Designing a nanobody against a bacterial TfoX N-terminal domain-containing protein

The target is a TfoX N-terminal domain-containing protein from bacteria: MPYNKEIEDRIDALIRTWPNIDKKKMFGGICYLINGNMCFGIWKDYLIVRASVETTGKKLQEKHVKPFDITGKPMKGWFMVEQEGWRTPEDLGVWLTIGKDFALTLPEK

The starting nanobody, numbered sequentially rather than by an antibody scheme: QVQLQESGGGLVQAGGSLRLSCAASGNIDDDPAMGWYRQAPGKEREFVAAILVGDDTFYADSVKGRFTISRDNAKNTVYLQMNSLKPEDTAVYYCASLFRDYWGQGTQVTVSS

Backbone model:
Amino acid sequence: MPYNKEIEDRIDALIRTWPNIDKKKMFGGICYLINGNMCFGIWKDYLIVRASVETTGKKLQEKHVKPFDITGKPMKGWFMVEQEGWRTPEDLGVWLTIGKDFALTLPEK
Amino acid sequence: QVQLQESGGGLVQAGGSLRLSCAASGNIDDDPAMGWYRQAPGKEREFVAAILVGDDTFYADSVKGRFTISRDNAKNTVYLQMNSLKPEDTAVYYCASLFRDYWGQGTQVTVSS
């Protein structure tokens, strides 16, 4: 498995009661989707988060937040967070909620 | 192991269209991100388009509005529909599995003026 399983366990513990979340294990990571729209995920040791372009721009100014650039260039509306940025369950929960709230604004797929 | 093979390249006049296909030996439904890249002679390989597991798509500014990436999971195939082709689009086009860092052999696209 090319991603950190401990991250998966921590996410699953926090979202246990969240409705309409699908988890899809994939090559190289895990994707969490609400109504067919990706909200957050895991790649290597990074937490991947989807948000509005505006929220993403603000969060990229914070420590431990980096552009999500798997394509070779930053993807607007997506960022990743190093482990230092979500050491506590409270900090992790904030990031997960950001992804959830944005995904809920999108049409169901 | 996923193996990727591109097809559909060729010679086309400016303004024309081509559809590239990328056949995968493995199940692409389990792949978080598939993409197309291109490399012209003497230039660095550049990003063209990507499609994610949720079917969100991303495009380089130079191709936005002209190219469309799509996939058919039943056929294990990713497509790049290229319309309104320009001589500047001339390159070898590569299909990639981004999270797994696997690449196809490439297919040549040549756009004549």
């Amino acid at each position: 498995m090319p991603y950190n399983k401990e991250i998966e366990d921590r996410i699953d513990a926090l979202i246990r009661t969240w409705p309409n979340i699908d988890k899809k294990k994939m090559f190289g990571g895990i994707c969490y989707l609400i109504n067919g729209n990706m909200c957050f995920g895991i790649w290597k040791d990074y937490l991947i988060v989807r948000a509005s372009v505006e929220t993403t721009g603000k969060k990229l100014q914070e420590k431990h937040v980096k552009p999500f650039d798997i394509t070779g260039k930053p993807m607007k509306g997506w960022f990743m967070v190093e482990q230092e940025g979500w050491r506590t369950p409270e900090d992790l929960g904030v990031w997960l909620t950001i992804g959830k709230d944005f995904a809920l604004t999108l049409p169901e797929k | 192991q996923v193996q990727l093979q591109e097809s559909g390249g060729g010679l086309v006049q400016a303004g024309g269209s081509l559809r590239l296909s990328c056949a995968a030996s493995g199940n692409i439904d389990d792949d978080p991100a598939m993409g197309w890249y291109r490399q012209a002679p003497g230039k660095e390989r550049e990003f063209v388009a990507a499609i994610l597991v949720g079917d969100d798509t991303f495009y380089a500014d130079s191709v936005k509005g002209r190219f469309t990436i799509s996939r058919d999971n039943a056929k294990n195939t990713v497509y790049l529909q290229m319309n309104s082709l320009k001589p500047e689009d001339t390159a070898v086009y590569y299909c990639a599995s981004l999270f797994r860092d696997y690449w196809g052999q490439g297919t040549q696209v040549t756009v004549s003026s």

All structures and outcomes described here are computed predictions, and none comes from an experiment.

The first mutant combines D29G, V53Y and L98T. Against the baseline, meaning the best design so far, it loses on predicted affinity. In the binder's CDR1, G29 gives up the salt bridge and hydrogen bond that D29 makes with target K24. In CDR2, Y53 keeps valine's contacts with target M26 and C31 and extends to K24 and K25. In CDR3, position 98 moves from target T71 to I70 as the binder shifts. With the edits made together, none can take the blame alone.

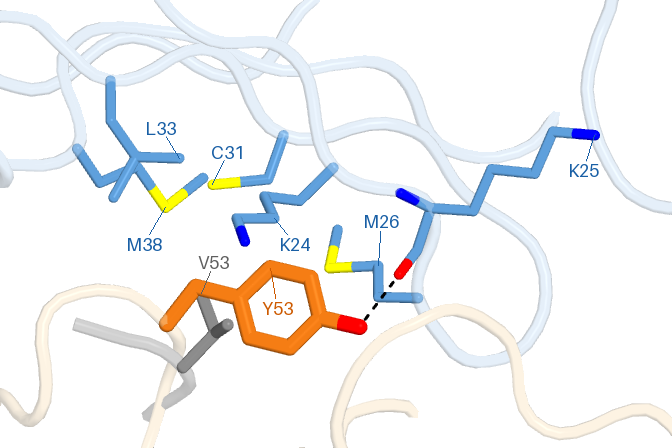
V53Y beside target K24, K25, M26 and C31, with the old side chain in gray, the new one in orange and target residues in blue. Here and below, any dashes link polar atoms that lie close in one sampled model; the discussion ignores those that don't recur across predictions.

P32Y, when placed in the baseline, shifts predicted binding unfavorably. The CDR1 proline rests against target M26 and F27, whereas the tyrosine finds no lasting partner. The binder moves, and its D29 and D30 lose their bonds to target K24 and F27. A compact, rigid residue probably helps shape this loop.

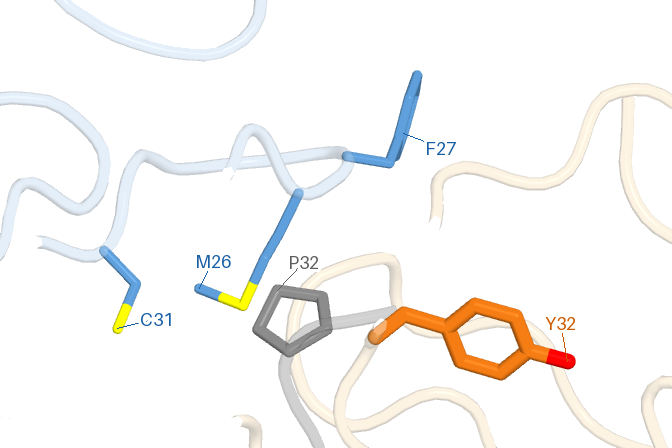
P32Y with target M26, F27 and C31.

With L98D included, the binder is expected to underperform the baseline. Leucine lies against target T71, while aspartate, in a shifted pose, meets target F27 and forms hydrogen bonds with G28 and W43. Meanwhile CDR1 loses bonds to target K24 and F27. The new hydrogen bonds may not repay those losses and the cost of taking a charge out of water.

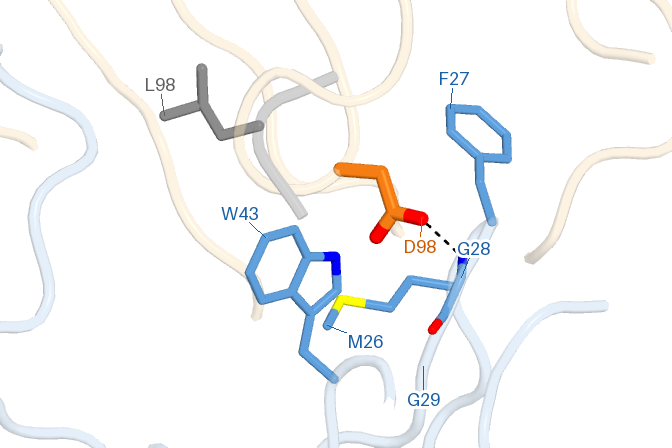
L98D near target F27, G28 and W43, with the old binder laid onto the new pose.

The F58D mutant's predicted affinity probably stays level with the baseline. The CDR2 phenylalanine contacts target M75 and W78, and aspartate keeps only M75. This suggests that the ring's contact with target W78 contributes little.

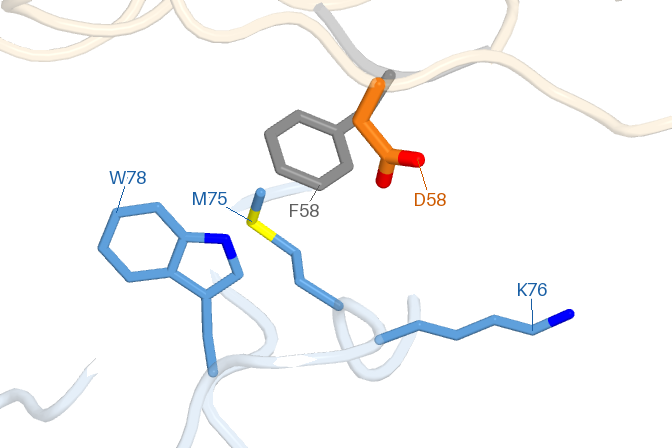
F58D with target M75, K76 and W78.

After R100P, modelled binding is far worse than that of the baseline. The CDR3 arginine leans on target F27, but proline makes no stable contact, and the binder shifts at the cost of CDR1 bonds to target K24 and F27. Proline restricts the backbone and lacks an amide hydrogen, so it may distort CDR3 as well.

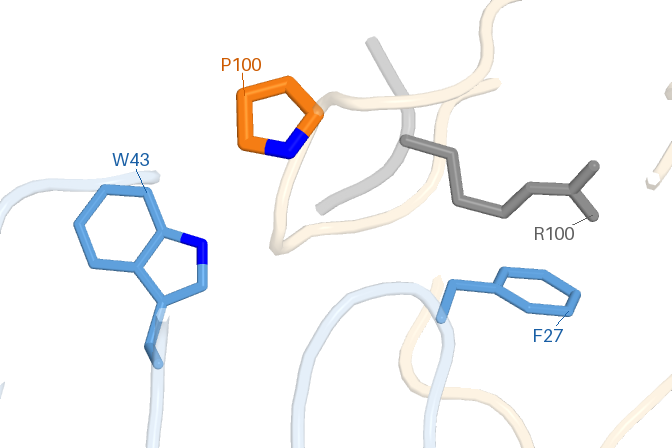
R100P with target F27 and W43.

Against the baseline, the D30G mutant ties on predicted affinity. Binder D30 lies against target F27 and shares a backbone hydrogen bond with it, while glycine only grazes target M26. Binder D29 also loses its hydrogen bond to target K24. These interactions appear dispensable, so their loss alone is unlikely to explain the earlier setbacks.

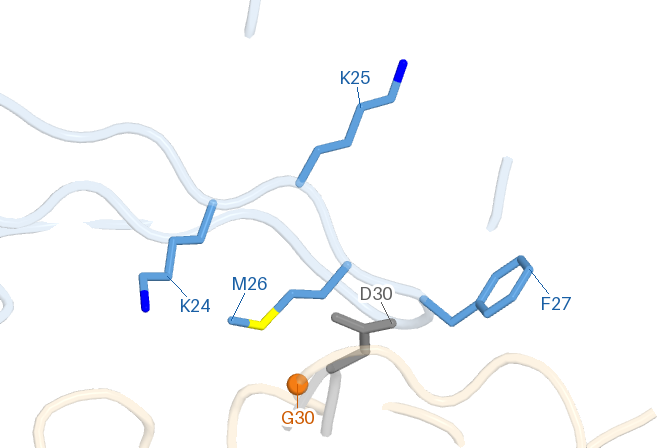
D30G beside target K24, K25, M26 and F27.

Placing M34I in the baseline leaves predicted binding where it was. Neither side chain at this CDR1 position holds a contact with the target, and exchanging one hydrophobic residue for another seems to be tolerated.

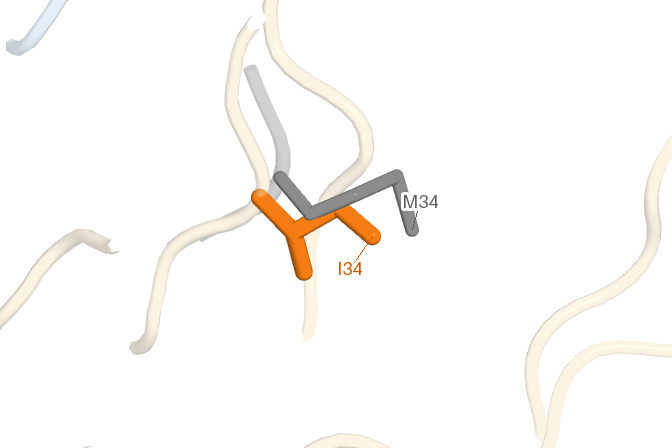
M34I, with no target residue close enough to be drawn.

As long as it carries R100L, the binder is predicted to fall short of the baseline. Leucine keeps the contact with target F27 and adds G28, but binder D29 trades its salt bridge to target K24 for contacts with M26 and F27. Together with R100P, this suggests that arginine's length or polarity supports the arrangement, although its direct contacts do not show how.

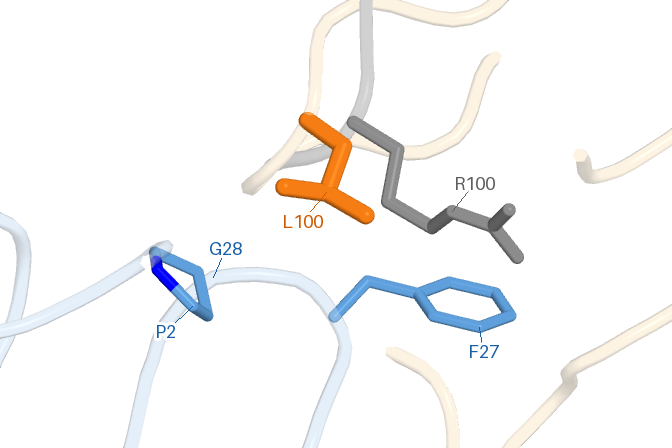
R100L with target P2, F27 and G28.

The D56S mutant's computed affinity probably remains at the baseline's level. In CDR2, D56 forms salt bridges with target R50 and K109, whereas serine only brushes those residues and W78. Salt bridges can be worth little overall, because both charges must shed water to pair, and that may be the case here.

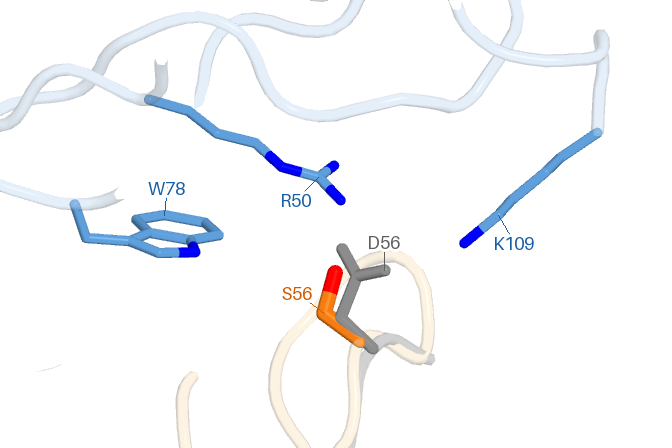
D56S with target R50, W78 and K109.

Predicted binding after D56L is far worse than that of the baseline. The mutant cannot be placed reliably on the target, so there are no new contacts to read. Losing the salt bridges is not a sufficient explanation, since serine loses them too. More likely, a bulky hydrophobic side chain is poorly suited to a spot beside the target's charged R50 and K109.

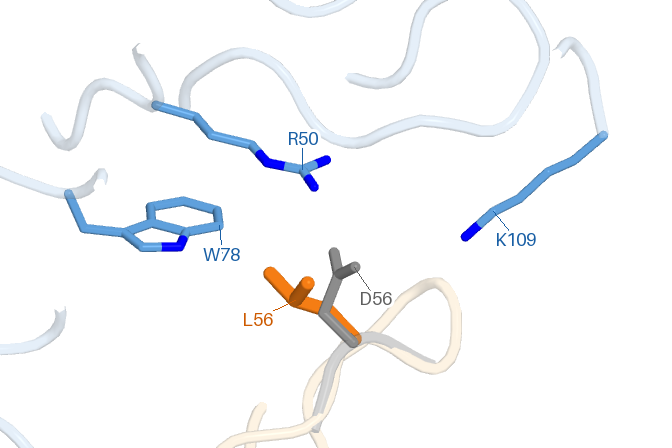
D56L with target R50, W78 and K109.

Against the baseline, the L52V mutant wins on predicted affinity. Leucine in CDR2 touches target M75 and W78, while the shorter valine keeps only W78. A lost contact does not explain a gain, though a smaller, beta-branched residue might fit the tryptophan with less strain. L52V is carried forward into the baseline.

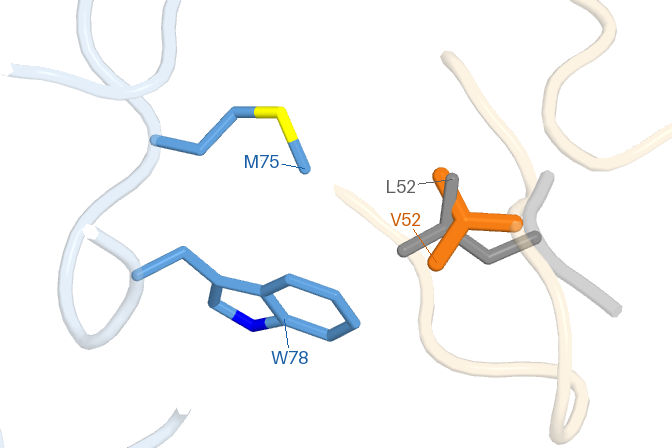
L52V with target M75 and W78.

V53P, F58Y and D101E, placed together in this baseline, shift modelled binding unfavorably. Binder P53 adds target L33 and M38 to valine's M26 and C31, binder Y58 adds a hydrogen bond to target W78, and binder E101 skims target G28 where aspartate has no steady partner. However, the binder moves, losing the contact of its P32 with target M26 and hydrogen bonds to target F27 and T71. Those losses may outweigh the local gains, but the edits cannot be judged separately.

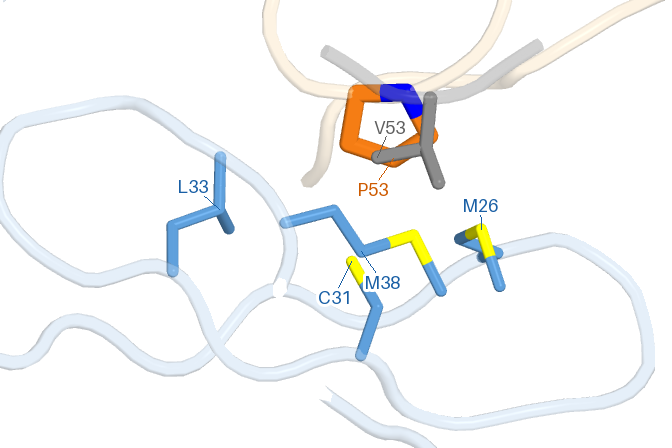
V53P with target M26, C31, L33 and M38.

With D29V, V53P and L98M included, the binder is expected to outbind the baseline. Binder D29 is only in glancing contact with target K24 and M26 once L52V is present, so it has no salt bridge to lose, and valine settles against target K25, M26 and F27. Binder P53 adds target M38. Binder M98 keeps target I70 and exchanges T71 for M26 and F68. The binder also repositions, bringing its framework residues V2 and A24 onto target F27.

Better coverage of this hydrophobic surface is a plausible reason for the gain. The credit belongs to the set, especially as V53P also appears in the preceding mutant. All three edits join the baseline.

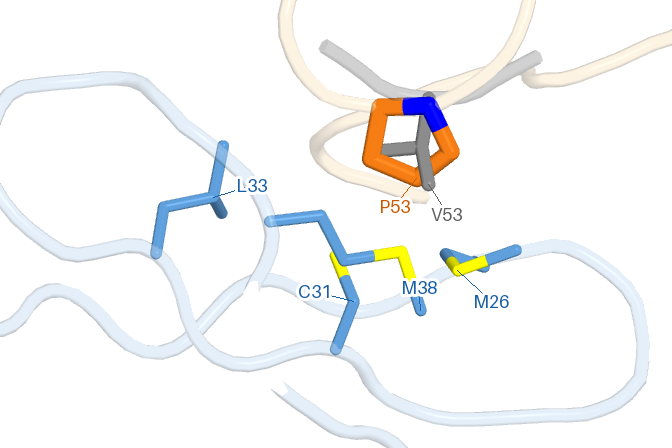
V53P among target M26, C31, L33 and M38.

With P53V, G54A and M98L, predicted affinity probably sinks below the baseline. Binder V53 exchanges target M26 for W78, and binder L98 leaves target M26 and F68 to lie on I70 and T71. Binder A54 keeps glycine's backbone hydrogen bond to target K109. As the pose changes, binder V2 and A24 come away from target F27. This supports the value of P53 and M98 as a pair, although the alanine could carry a cost of its own.

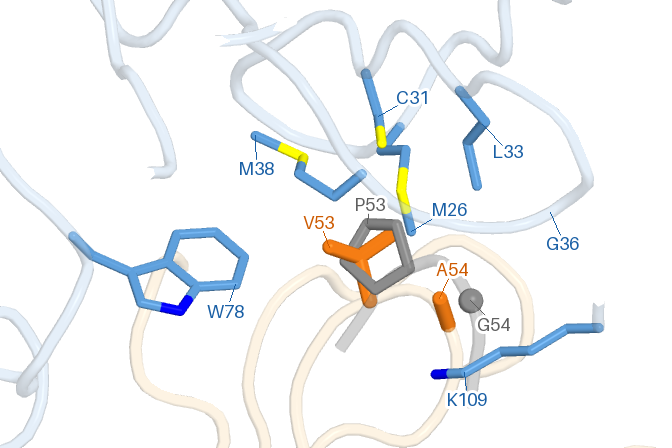
P53V and G54A near target M26, C31, M38, W78 and K109.

Modelled binding after A33S is better than that of the baseline. Both alanine and serine at this CDR1 position make only faint contact with target M26. The differences lie elsewhere, as binder D31 gains target M26 and binder M98 gains target W78. The effect therefore looks indirect, perhaps through a small adjustment of the loops. A33S is kept in the baseline.

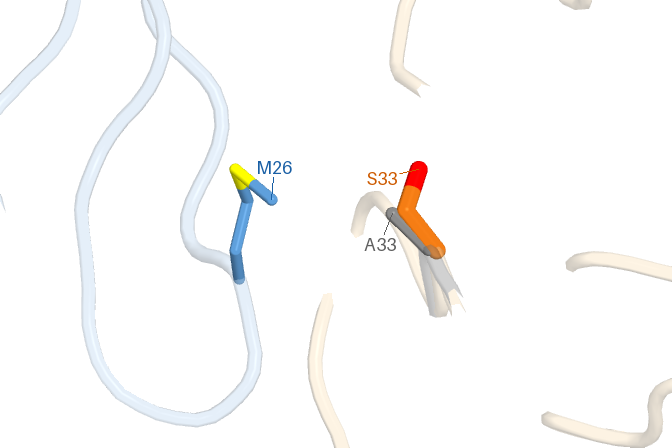
A33S with target M26.

Against the baseline, the mutant carrying D30N, D31I and R100T loses heavily on predicted affinity. Before the edits, binder D30 and D31 both pair with the backbone of target K25 and lie against K24, while binder R100 hydrogen bonds to the backbone of target D69. Afterwards no trustworthy arrangement emerges. Removing negative charges beside the target's lysines may hurt, as may shortening the arginine, but these effects cannot be separated.

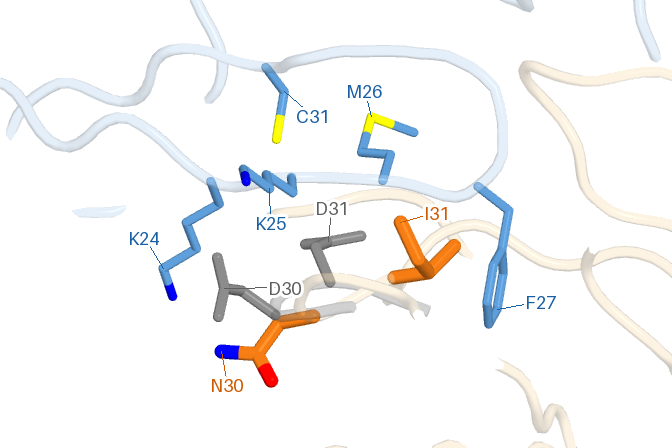
D31I and D30N near target K24, K25, M26 and C31, with the mutant laid onto the earlier design's pose.

A50P, when placed in the baseline, shifts predicted binding sharply for the worse. The CDR2 alanine only just reaches target I70, and the proline mutant has no dependable placement on the target. So slight a contact hardly explains the drop. Proline more likely disturbs the backbone leading into binder positions 52 to 56.

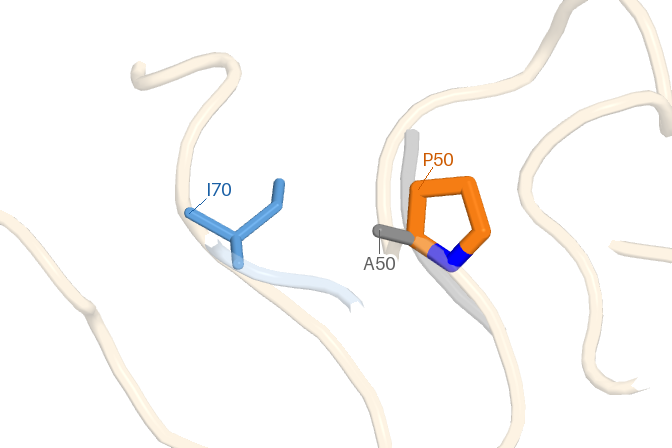
A50P near target I70, with the mutant laid onto the earlier design's pose.

The best design overall carries D29V, A33S, L52V, V53P and L98M. It is predicted to bind far better than the starting nanobody, and its interface is modelled with confidence.

Its sequence is: QVQLQESGGGLVQAGGSLRLSCAASGNIVDDPSMGWYRQAPGKEREFVAAIVPGDDTFYADSVKGRFTISRDNAKNTVYLQMNSLKPEDTAVYYCASMFRDYWGQGTQVTVSS

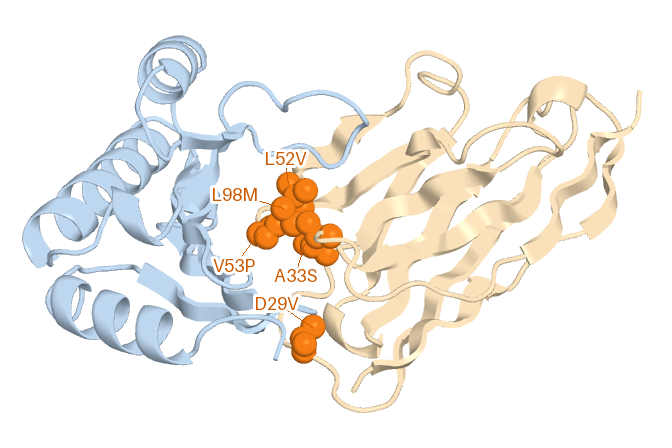
The whole final complex, with the target in pale blue, the binder in pale orange and the side chains that differ from the start as orange spheres.

The predictions favor a binder that covers the target's hydrophobic surface around M26 and F27. Valine at binder position 29, proline at 53 and methionine at 98 are favored as a set, and all meet target M26. Binder F99 extends this coverage to target W43, I48 and F68, while binder V2, A24, P32, M34, S97 and Y102 gather around target F27. The edits favored individually are modest ones: valine at binder position 52, against target W78, and serine at 33, which seems to act indirectly.

Around that surface, the favored design pairs binder D30 and D31 with the backbone of target K25, keeps arginine at binder position 100, and faces target R50 and K109 with a small polar residue at binder position 56. In the starting design, serine serves about as well as aspartate there, and binder positions 30, 34 and 58 each tolerate a substitution, though that freedom may not carry over to the final pose. The predictions disfavor a binder with leucine at 56, tyrosine at 32, aspartate at 98, leucine or proline at 100, or proline at 50. They also caution against judging an edit by its own contacts, since a local gain can come with a shift that costs contacts elsewhere.